A tyrosine on a loop of ribosome-binding factor A from Negativicutes marks the site examined here, for both helices of a 93-residue minibinder meet it. The site also takes in a loop phenylalanine, a strand and hydrophobic patches on the target's helices. All structures and binding effects described here are computed predictions, not experimental observations.

Target sequence: MSKLRAEKLQALIKQELSNMLLREVKDPRVKFVTITGVEVTNELSYAKIYVSLYGSEKQQEEAWKGLQSCLGYFRTEIAKRIKLRMAPHLSFHKDTSMEYSAHIESILKEIKEKEDHHE

Starting binder: SKSKKRRKKLKKILKILKKLIKRLREQRTQQRNKLEQVQRELEESRKSGDDDEDEREHYEYKRRQAEIMLKQINRQLNKYERALRILRRLLRQ

The two are predicted to dock like this:
């Protein structure tokens, strides 16, 4: 498996899924979703789709459920639009930068508190 | 020393913050491009006199979503860019 071929496939999947989310997905639960990355693994048989979810916690939960319900549709369309003989199995994953964001937020709060007291 | 250990921790946090800012700027570009695409679709619909109300409502809904997401991204970028300036000031000490 070529590293370049995997990277090209990852970019194409990201582009096509992003277009489908914008133009075609009508599920009202699926909103405030950004595809932040695609990782193709296992000799192109699996694709991990990383997403960032925005909005309230309830809106994020609903978007997550809506995304899961679209997996079959997305897999079928990816195969057609990229002209793959066998489409990779898709799975959604929450972007792990959320964990780093929470850590940074805690540190920023600590820095702000020290700055306020130092004055 | 505690001062050297604290400084090393701050430099690590600075690297993480720079990566987060870069990532958010990429997301902002993606949302700006989506917003431009939606605006073109709405403008073309208005010019053609197309009376497909469902398509117009769809793209109006997507426009509002993109605008909300851009506001949220910009708010977070402003916070992180301010934090970056504070960290750089602390590391100059």
């Amino acid at each position: 498996m070529s590293k370049l071929r995997a990277e090209k496939l990852q970019a194409l999947i990201k582009q096509e899924l992003s277009n489908m989310l914008l133009r075609e997905v009508k599920d009202p639960r699926v909103k405030f979703v950004t595809i932040t990355g695609v990782e193709v693994t296992n000799e192109l048989s699996y694709a991990k789709i990383y997403v960032s979810l925005y909005g309230s916690e309830k809106q994020q939960e609903e978007a997550w459920k809506g995304l899961q319900s679209c997996l079959g549709y997305f897999r079928t369309e990816i195969a057609k639009r990229i002209k793959l003989r066998m489409a990779p199995h898709l799975s959604f994953h929450k972007d792990t930068s959320m964990e780093y964001s929470a850590h940074i937020e805690s540190i920023l709060k600590e820095i702000k508190e020290k700055e306020d007291h130092h004055e | 020393s505690k001062s050297k250990k604290r400084r090393k921790k701050l430099k690590k946090i600075l690297k993480i913050l720079k990566k987060l800012i870069k990532r958010l700027r990429e997301q902002r570009t993606q949302q700006r491009n989506k917003l431009e695409q939606v605006q073109r679709e709405l403008e073309e619909s208005r010019k053609s006199g197309d009376d497909d109300e469902d398509e117009r409502e769809h793209y109006e809904y997507k426009r509002r979503q993109a605008e909300i997401m851009l506001k949220q991204i910009n708010r977070q970028l402003n916070k992180y860019e301010r934090a970056l300036r504070i960290l750089r000031r602390l590391l100059r000490q």

The tyrosine is target Y54. Every mutation is in the binder, and each design is built on and compared with the baseline, the best design up to that point.

## Design 1: I16F and H58Y

The pair I16F and H58Y is disfavored by the calculation. In the starting binder, I16 on helix 1 rests against target I104, while H58 on helix 2 hydrogen-bonds to target K26 and the backbone of target L22 and R23. Larger rings may fit poorly, but the variant has no reliable pose to show which mutation is responsible.

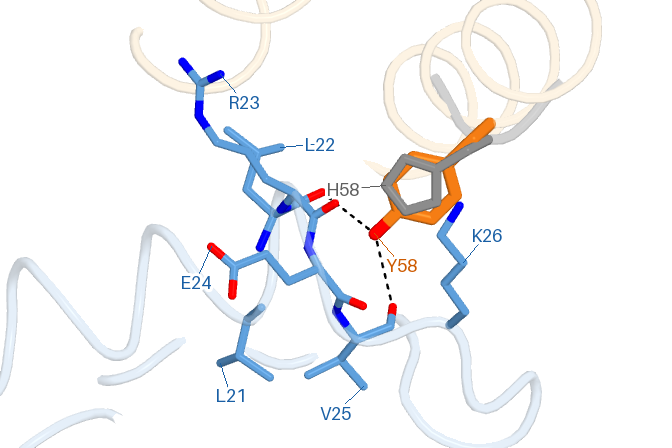
H58Y near target L22, R23 and K26, with the old side chain gray, the new one orange and target residues blue. In every panel, a dashed line is a polar contact in that particular model; the text follows the consensus of the predictions, so the two can differ.

## Design 2: L20F and Q30L

Combining L20F with Q30L is disfavored. On helix 1, L20 contacts target I104, and Q30 only grazes target K14, T34 and I35. Phenylalanine adds bulk and leucine removes a polar amide; with the variant's placement uncertain, either could be the cause.

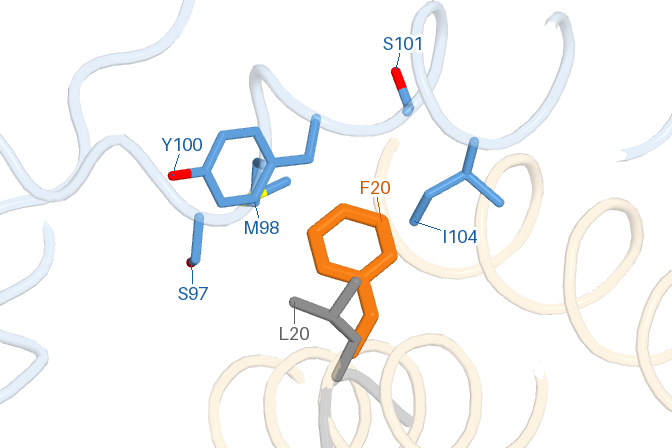
L20F beside target M98, Y100 and I104.

## Design 3: L20A and Q30F

With L20A and Q30F, the calculation again prefers the baseline. Alanine may leave a gap beside target I104, or phenylalanine may crowd the target strand at T34 and I35. No dependable structure separates these possibilities.

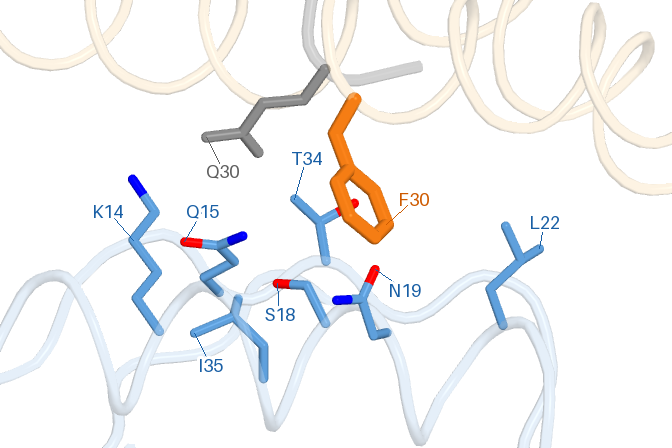
Q30F among target K14, S18, T34 and I35.

## Design 4: E81R

E81R is favored by the calculation and enters the baseline. Neither side chain at this helix 2 position holds a steady contact with the target, although binder Q76 now reaches target M98. The charge reversal may act indirectly, but the contacts do not show how.

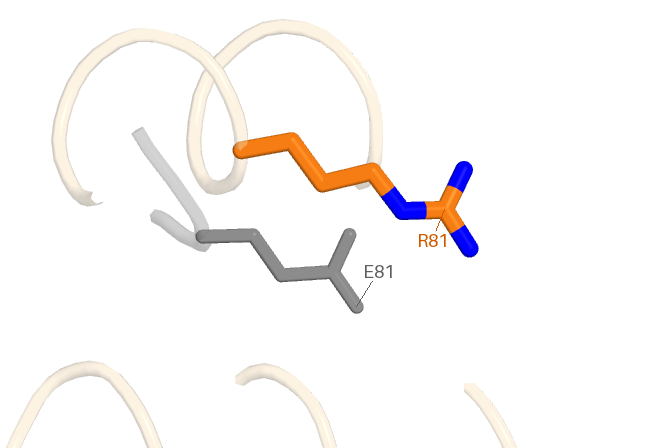
E81R, with no target residue near enough to draw.

## Design 5: V38I and H58F

Together, V38I and H58F are disfavored. Both positions meet target L22 in the baseline, V38 through packing from helix 1 and H58 through a hydrogen bond to its backbone. A phenyl ring cannot make that bond, a plausible cost, though the pose is uncertain and the larger isoleucine may contribute.

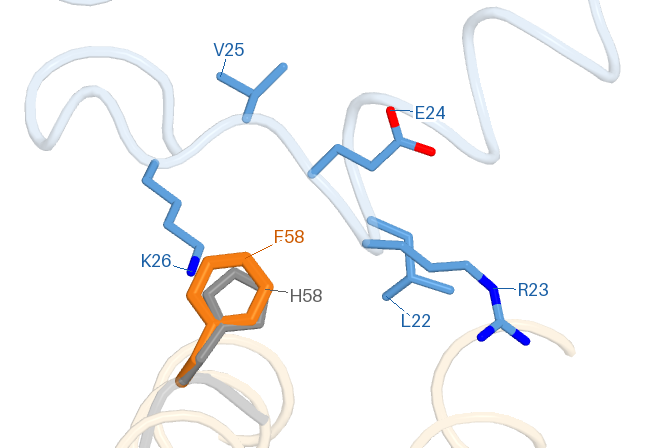
H58F alongside target residues L22 through K26.

## Design 6: Q31Y

Q31Y alone is strongly disfavored. Q31 on helix 1 hydrogen-bonds to target T34, whereas the tyrosine variant cannot be placed with confidence. This single mutation suggests that a slender, flexible amide suits the spot far better than a bulky ring, even one carrying a hydroxyl.

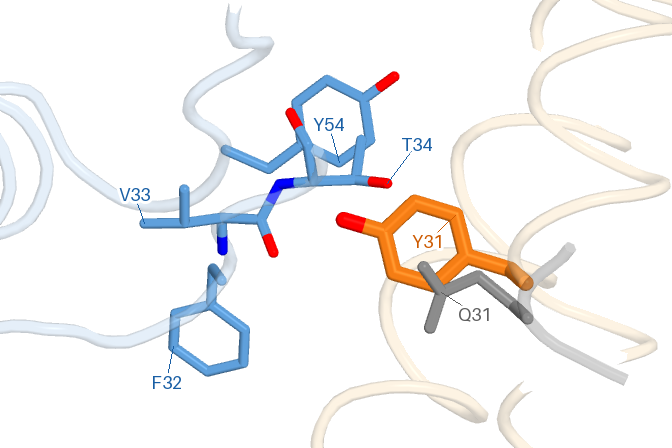
Q31Y near target F32, T34 and Y54.

## Design 7: K9S

K9S is disfavored by the calculation. The helix 1 lysine brushes target I107, and serine keeps no persistent contact. Lysine's long hydrocarbon stem may supply useful reach, and serine is also a poorer helix former.

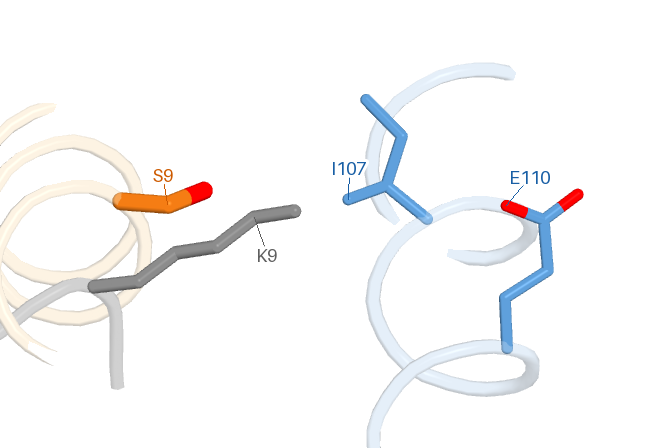
K9S opposite target I107 and E110.

## Design 8: R6H and I68Q

R6H with I68Q is strongly disfavored. In the baseline, R6 on helix 1 forms a salt bridge with target E115, and I68 on helix 2 lies against target F32. Histidine is shorter than arginine and mostly neutral, while glutamine brings polarity to a hydrophobic contact. Either could matter, and no trustworthy pose emerges.

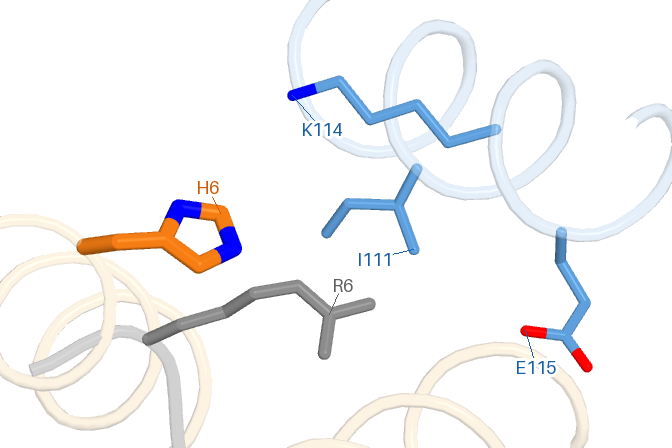
R6H near target I111, K114 and E115.

## Design 9: R23E and L24M

For R23E plus L24M, the calculation is strongly unfavorable. On helix 1, binder R23 touches target S97, and binder L24 touches target M98. The variant's position is unresolved, but glutamate could be repelled by nearby target D95, and the more flexible methionine might pack less well.

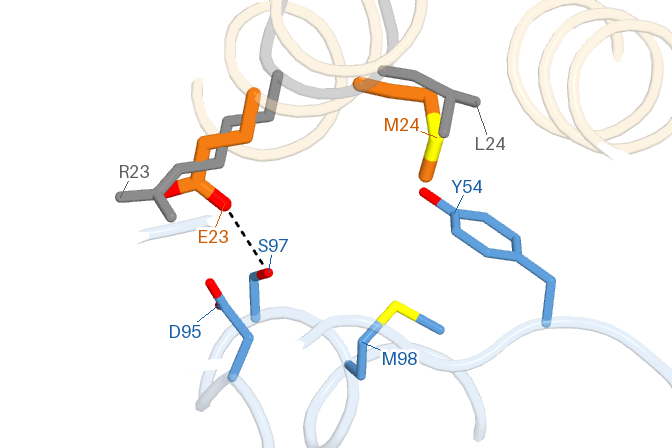
R23E and L24M with target Y54, D95, S97 and M98.

## Design 10: I13A and Q27V

I13A and Q27V are favored, and both are carried forward. On helix 1, I13 only skims target I104 and I107, whereas A13 packs against the latter. Q27 contacts target T36 and hydrogen-bonds to target S52 and Y54; V27 instead meets target M98.

Binder L20 and R23 also gain contact with target M98 as binder Q76 loses it, and binder I16 settles against target I104. Smaller side chains may let the helix seat more closely, offsetting the lost hydrogen bonds, though neither mutation is tested alone.

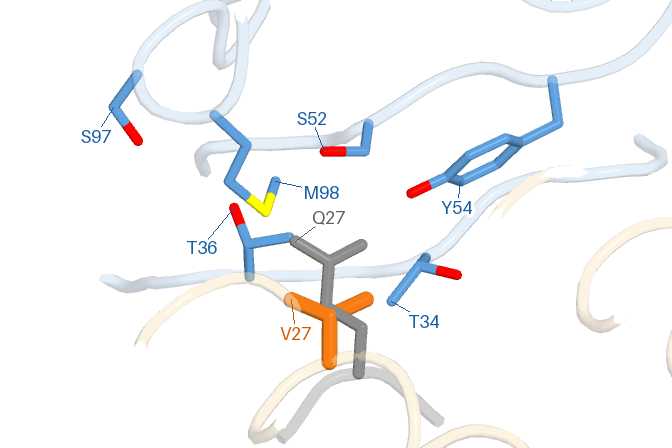
Q27V among target T36, S52, Y54 and M98.

## Design 11: L20A, Q65I and M69Y

The combination of L20A, Q65I and M69Y is strongly favored and becomes the baseline. On helix 2, Y69 retains methionine's packing against target F32, V33 and Y54, and adds hydrogen bonds to target T34 and the F32 backbone. Tyrosine's ring and hydroxyl appear well matched to this partly polar surface. I65 covers target K31 and F32 as glutamine does, but with a nonpolar side chain. A20 keeps leucine's contact with target M98 and gives up target Y100.

Elsewhere, binder Q30 and K34 gain packing on target T34 and L22, respectively, and binder Y61 bonds to the backbone of target P28. Binder R23 leaves target T36, and binder V27 leaves target M98. Credit belongs to the set: L20A also appears in the disfavored design 3, so its own effect is unknown.

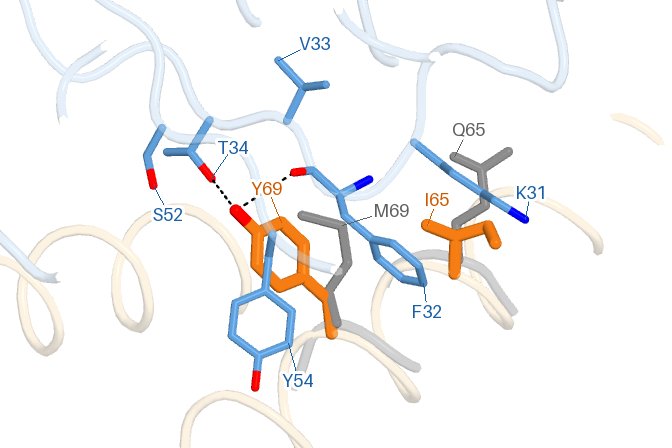
M69Y and Q65I beside target K31, F32, T34 and Y54.

## Design 12: V27T, Y59F and I65S

Introducing V27T, Y59F and I65S is strongly disfavored. Binder V27 now packs against target T34, Y59 on helix 2 hydrogen-bonds to target R23, and binder I65 covers target K31 and F32. The mutations make nonpolar contacts more polar and remove the tyrosine hydroxyl. Without a credible pose, these likely costs cannot be separated.

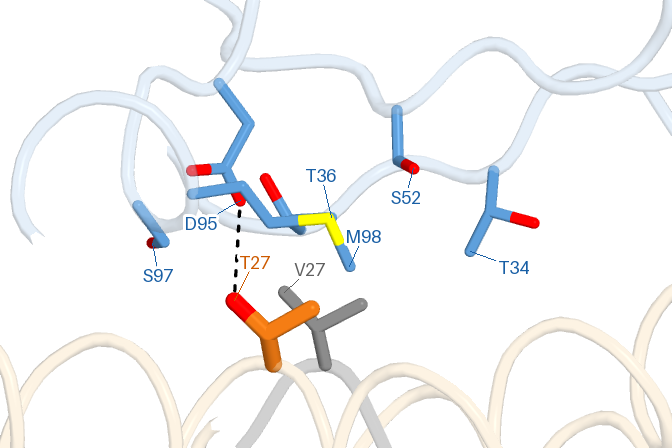
V27T near target T34, T36 and M98.

## Design 13: Q30K, K34T and L87F

Q30K, K34T and L87F give a design that the calculation strongly disfavors. Binder Q30 packs against target T34 and bonds to the backbone of target I35, binder K34 leans on target L22, and L87 on helix 2 has no lasting partner. The new pose is doubtful, but lysine may not replace the amide's bond, and threonine may lack the reach of K34.

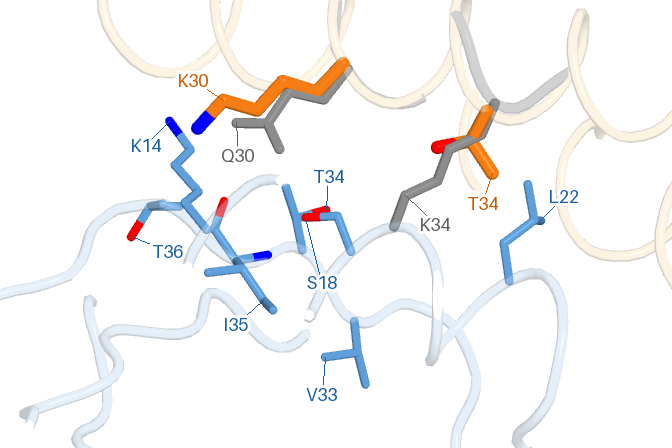
Q30K and K34T, overlaid on the baseline pose, near target L22, T34 and I35.

## Design 14: R23E, V27I and L90K

R23E, V27I and L90K are strongly disfavored as a group. Binder R23 forms a salt bridge with target D95, bonds to target S97 and lies on target M98. Binder V27 meets target T34, while L90 on helix 2 lacks a steady contact. The variant has no convincing placement. Charge repulsion would fit both this result and design 9, although R23E is never isolated.

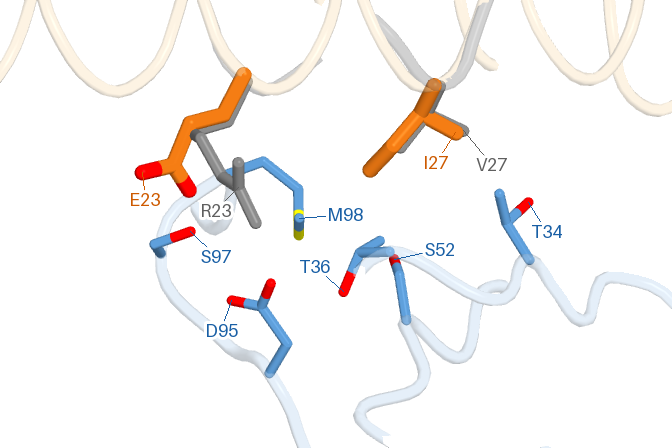
R23E and V27I, overlaid on the baseline pose, near target T34, D95 and S97.

## Design 15: I86L

I86L is essentially neutral in the calculation and is not kept. Neither isomer at this helix 2 position engages the target consistently, which fits the lack of effect.

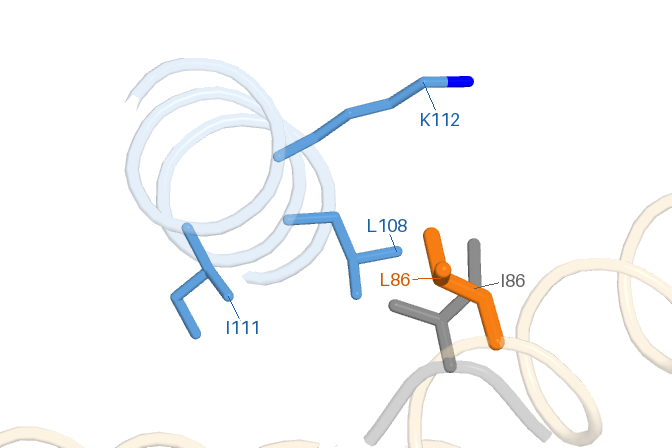
I86L with target L108, I111 and K112.

## Design 16: Q76D and A83T

Q76D together with A83T is favored, and both join the baseline. On helix 2, Q76 only grazes target Y54 and Y100, and A83 only grazes target Y100 and L108. D76 now packs against and hydrogen-bonds to target Y54, while T83 bonds to target Y100 and packs against it and target L108.

Binder L17 and K79 also gain contact with target Y100, and binder I73 with target Y54. Short polar side chains seem to engage these tyrosines while leaving room for packing, though each mutation's share is unknown.

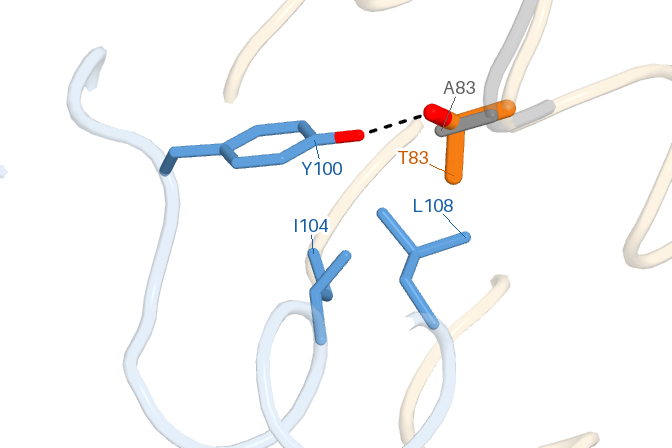
A83T beside target Y100, I104 and L108.

## Design 17: K9L and E44G

K9L with E44G leaves the calculated result about the same, so the baseline stands. Binder K9 packs against target H103 and I107, with a backbone hydrogen bond to H103 and a salt bridge to target E110; leucine retains only the I107 contact. Position 44, also on helix 1, has no steady partner either way.

Binder R6 gains a salt bridge to target E115, and binder L10 and A13 meet target I111 and I107, respectively. Meanwhile, binder T83 loses target L108 and binder L90 loses target I111. The gains and losses may cancel.

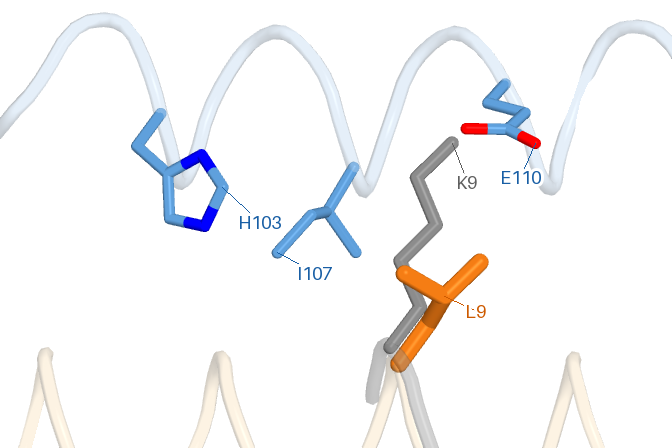
K9L opposite target H103, I107 and E110.

## What the target asks of a binder

Design 16 is the best overall, carrying I13A, L20A, Q27V, Q65I, M69Y, Q76D, E81R and A83T. The calculation strongly favors it over the start, and its interface is predicted with confidence.

Final binder: SKSKKRRKKLKKALKILKKAIKRLREVRTQQRNKLEQVQRELEESRKSGDDDEDEREHYEYKRRIAEIYLKQINRDLNKYRRTLRILRRLLRQ

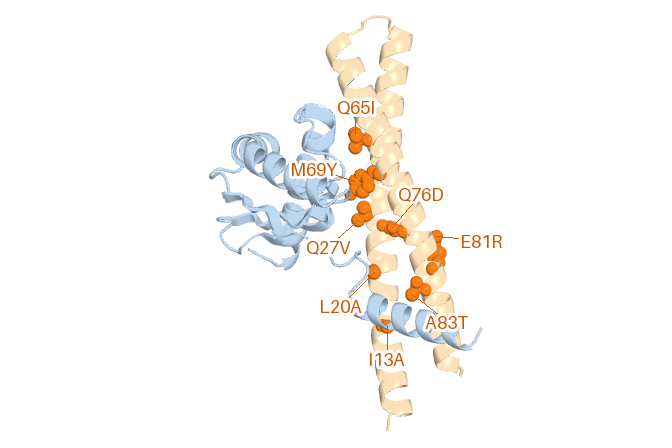
The final complex, with the target pale blue, the binder pale orange and side chains that differ from the start as orange spheres.

On binder helix 2, the predictions favor nonpolar side chains at 65 and 68 against target F32, and a tyrosine at 69 that both packs and hydrogen-bonds. Short polar residues at 76 and 83 suit target Y54 and Y100, supported by binder I73 and Y80. Binder H58 and Y59 supply hydrogen bonds around target L22 and R23.

On helix 1, they favor glutamines at 30 and 31 for the target strand, arginine at 23 facing target D95, and a side chain at 9 long enough to reach target I107. Compact residues at 13, 20 and 27 belong to the favored combinations, while binder I16, L17 and L24 cover the target surface around M98 and I104, and binder K34 and V38 cover target L22.

The clearest changes to avoid, each tested alone, are tyrosine at 31 and serine at 9. Less directly, the predictions argue against glutamate at 23, larger aromatic rings at 58, replacing the amide at 30, and polar substitutions at 65 or 68 beside target F32.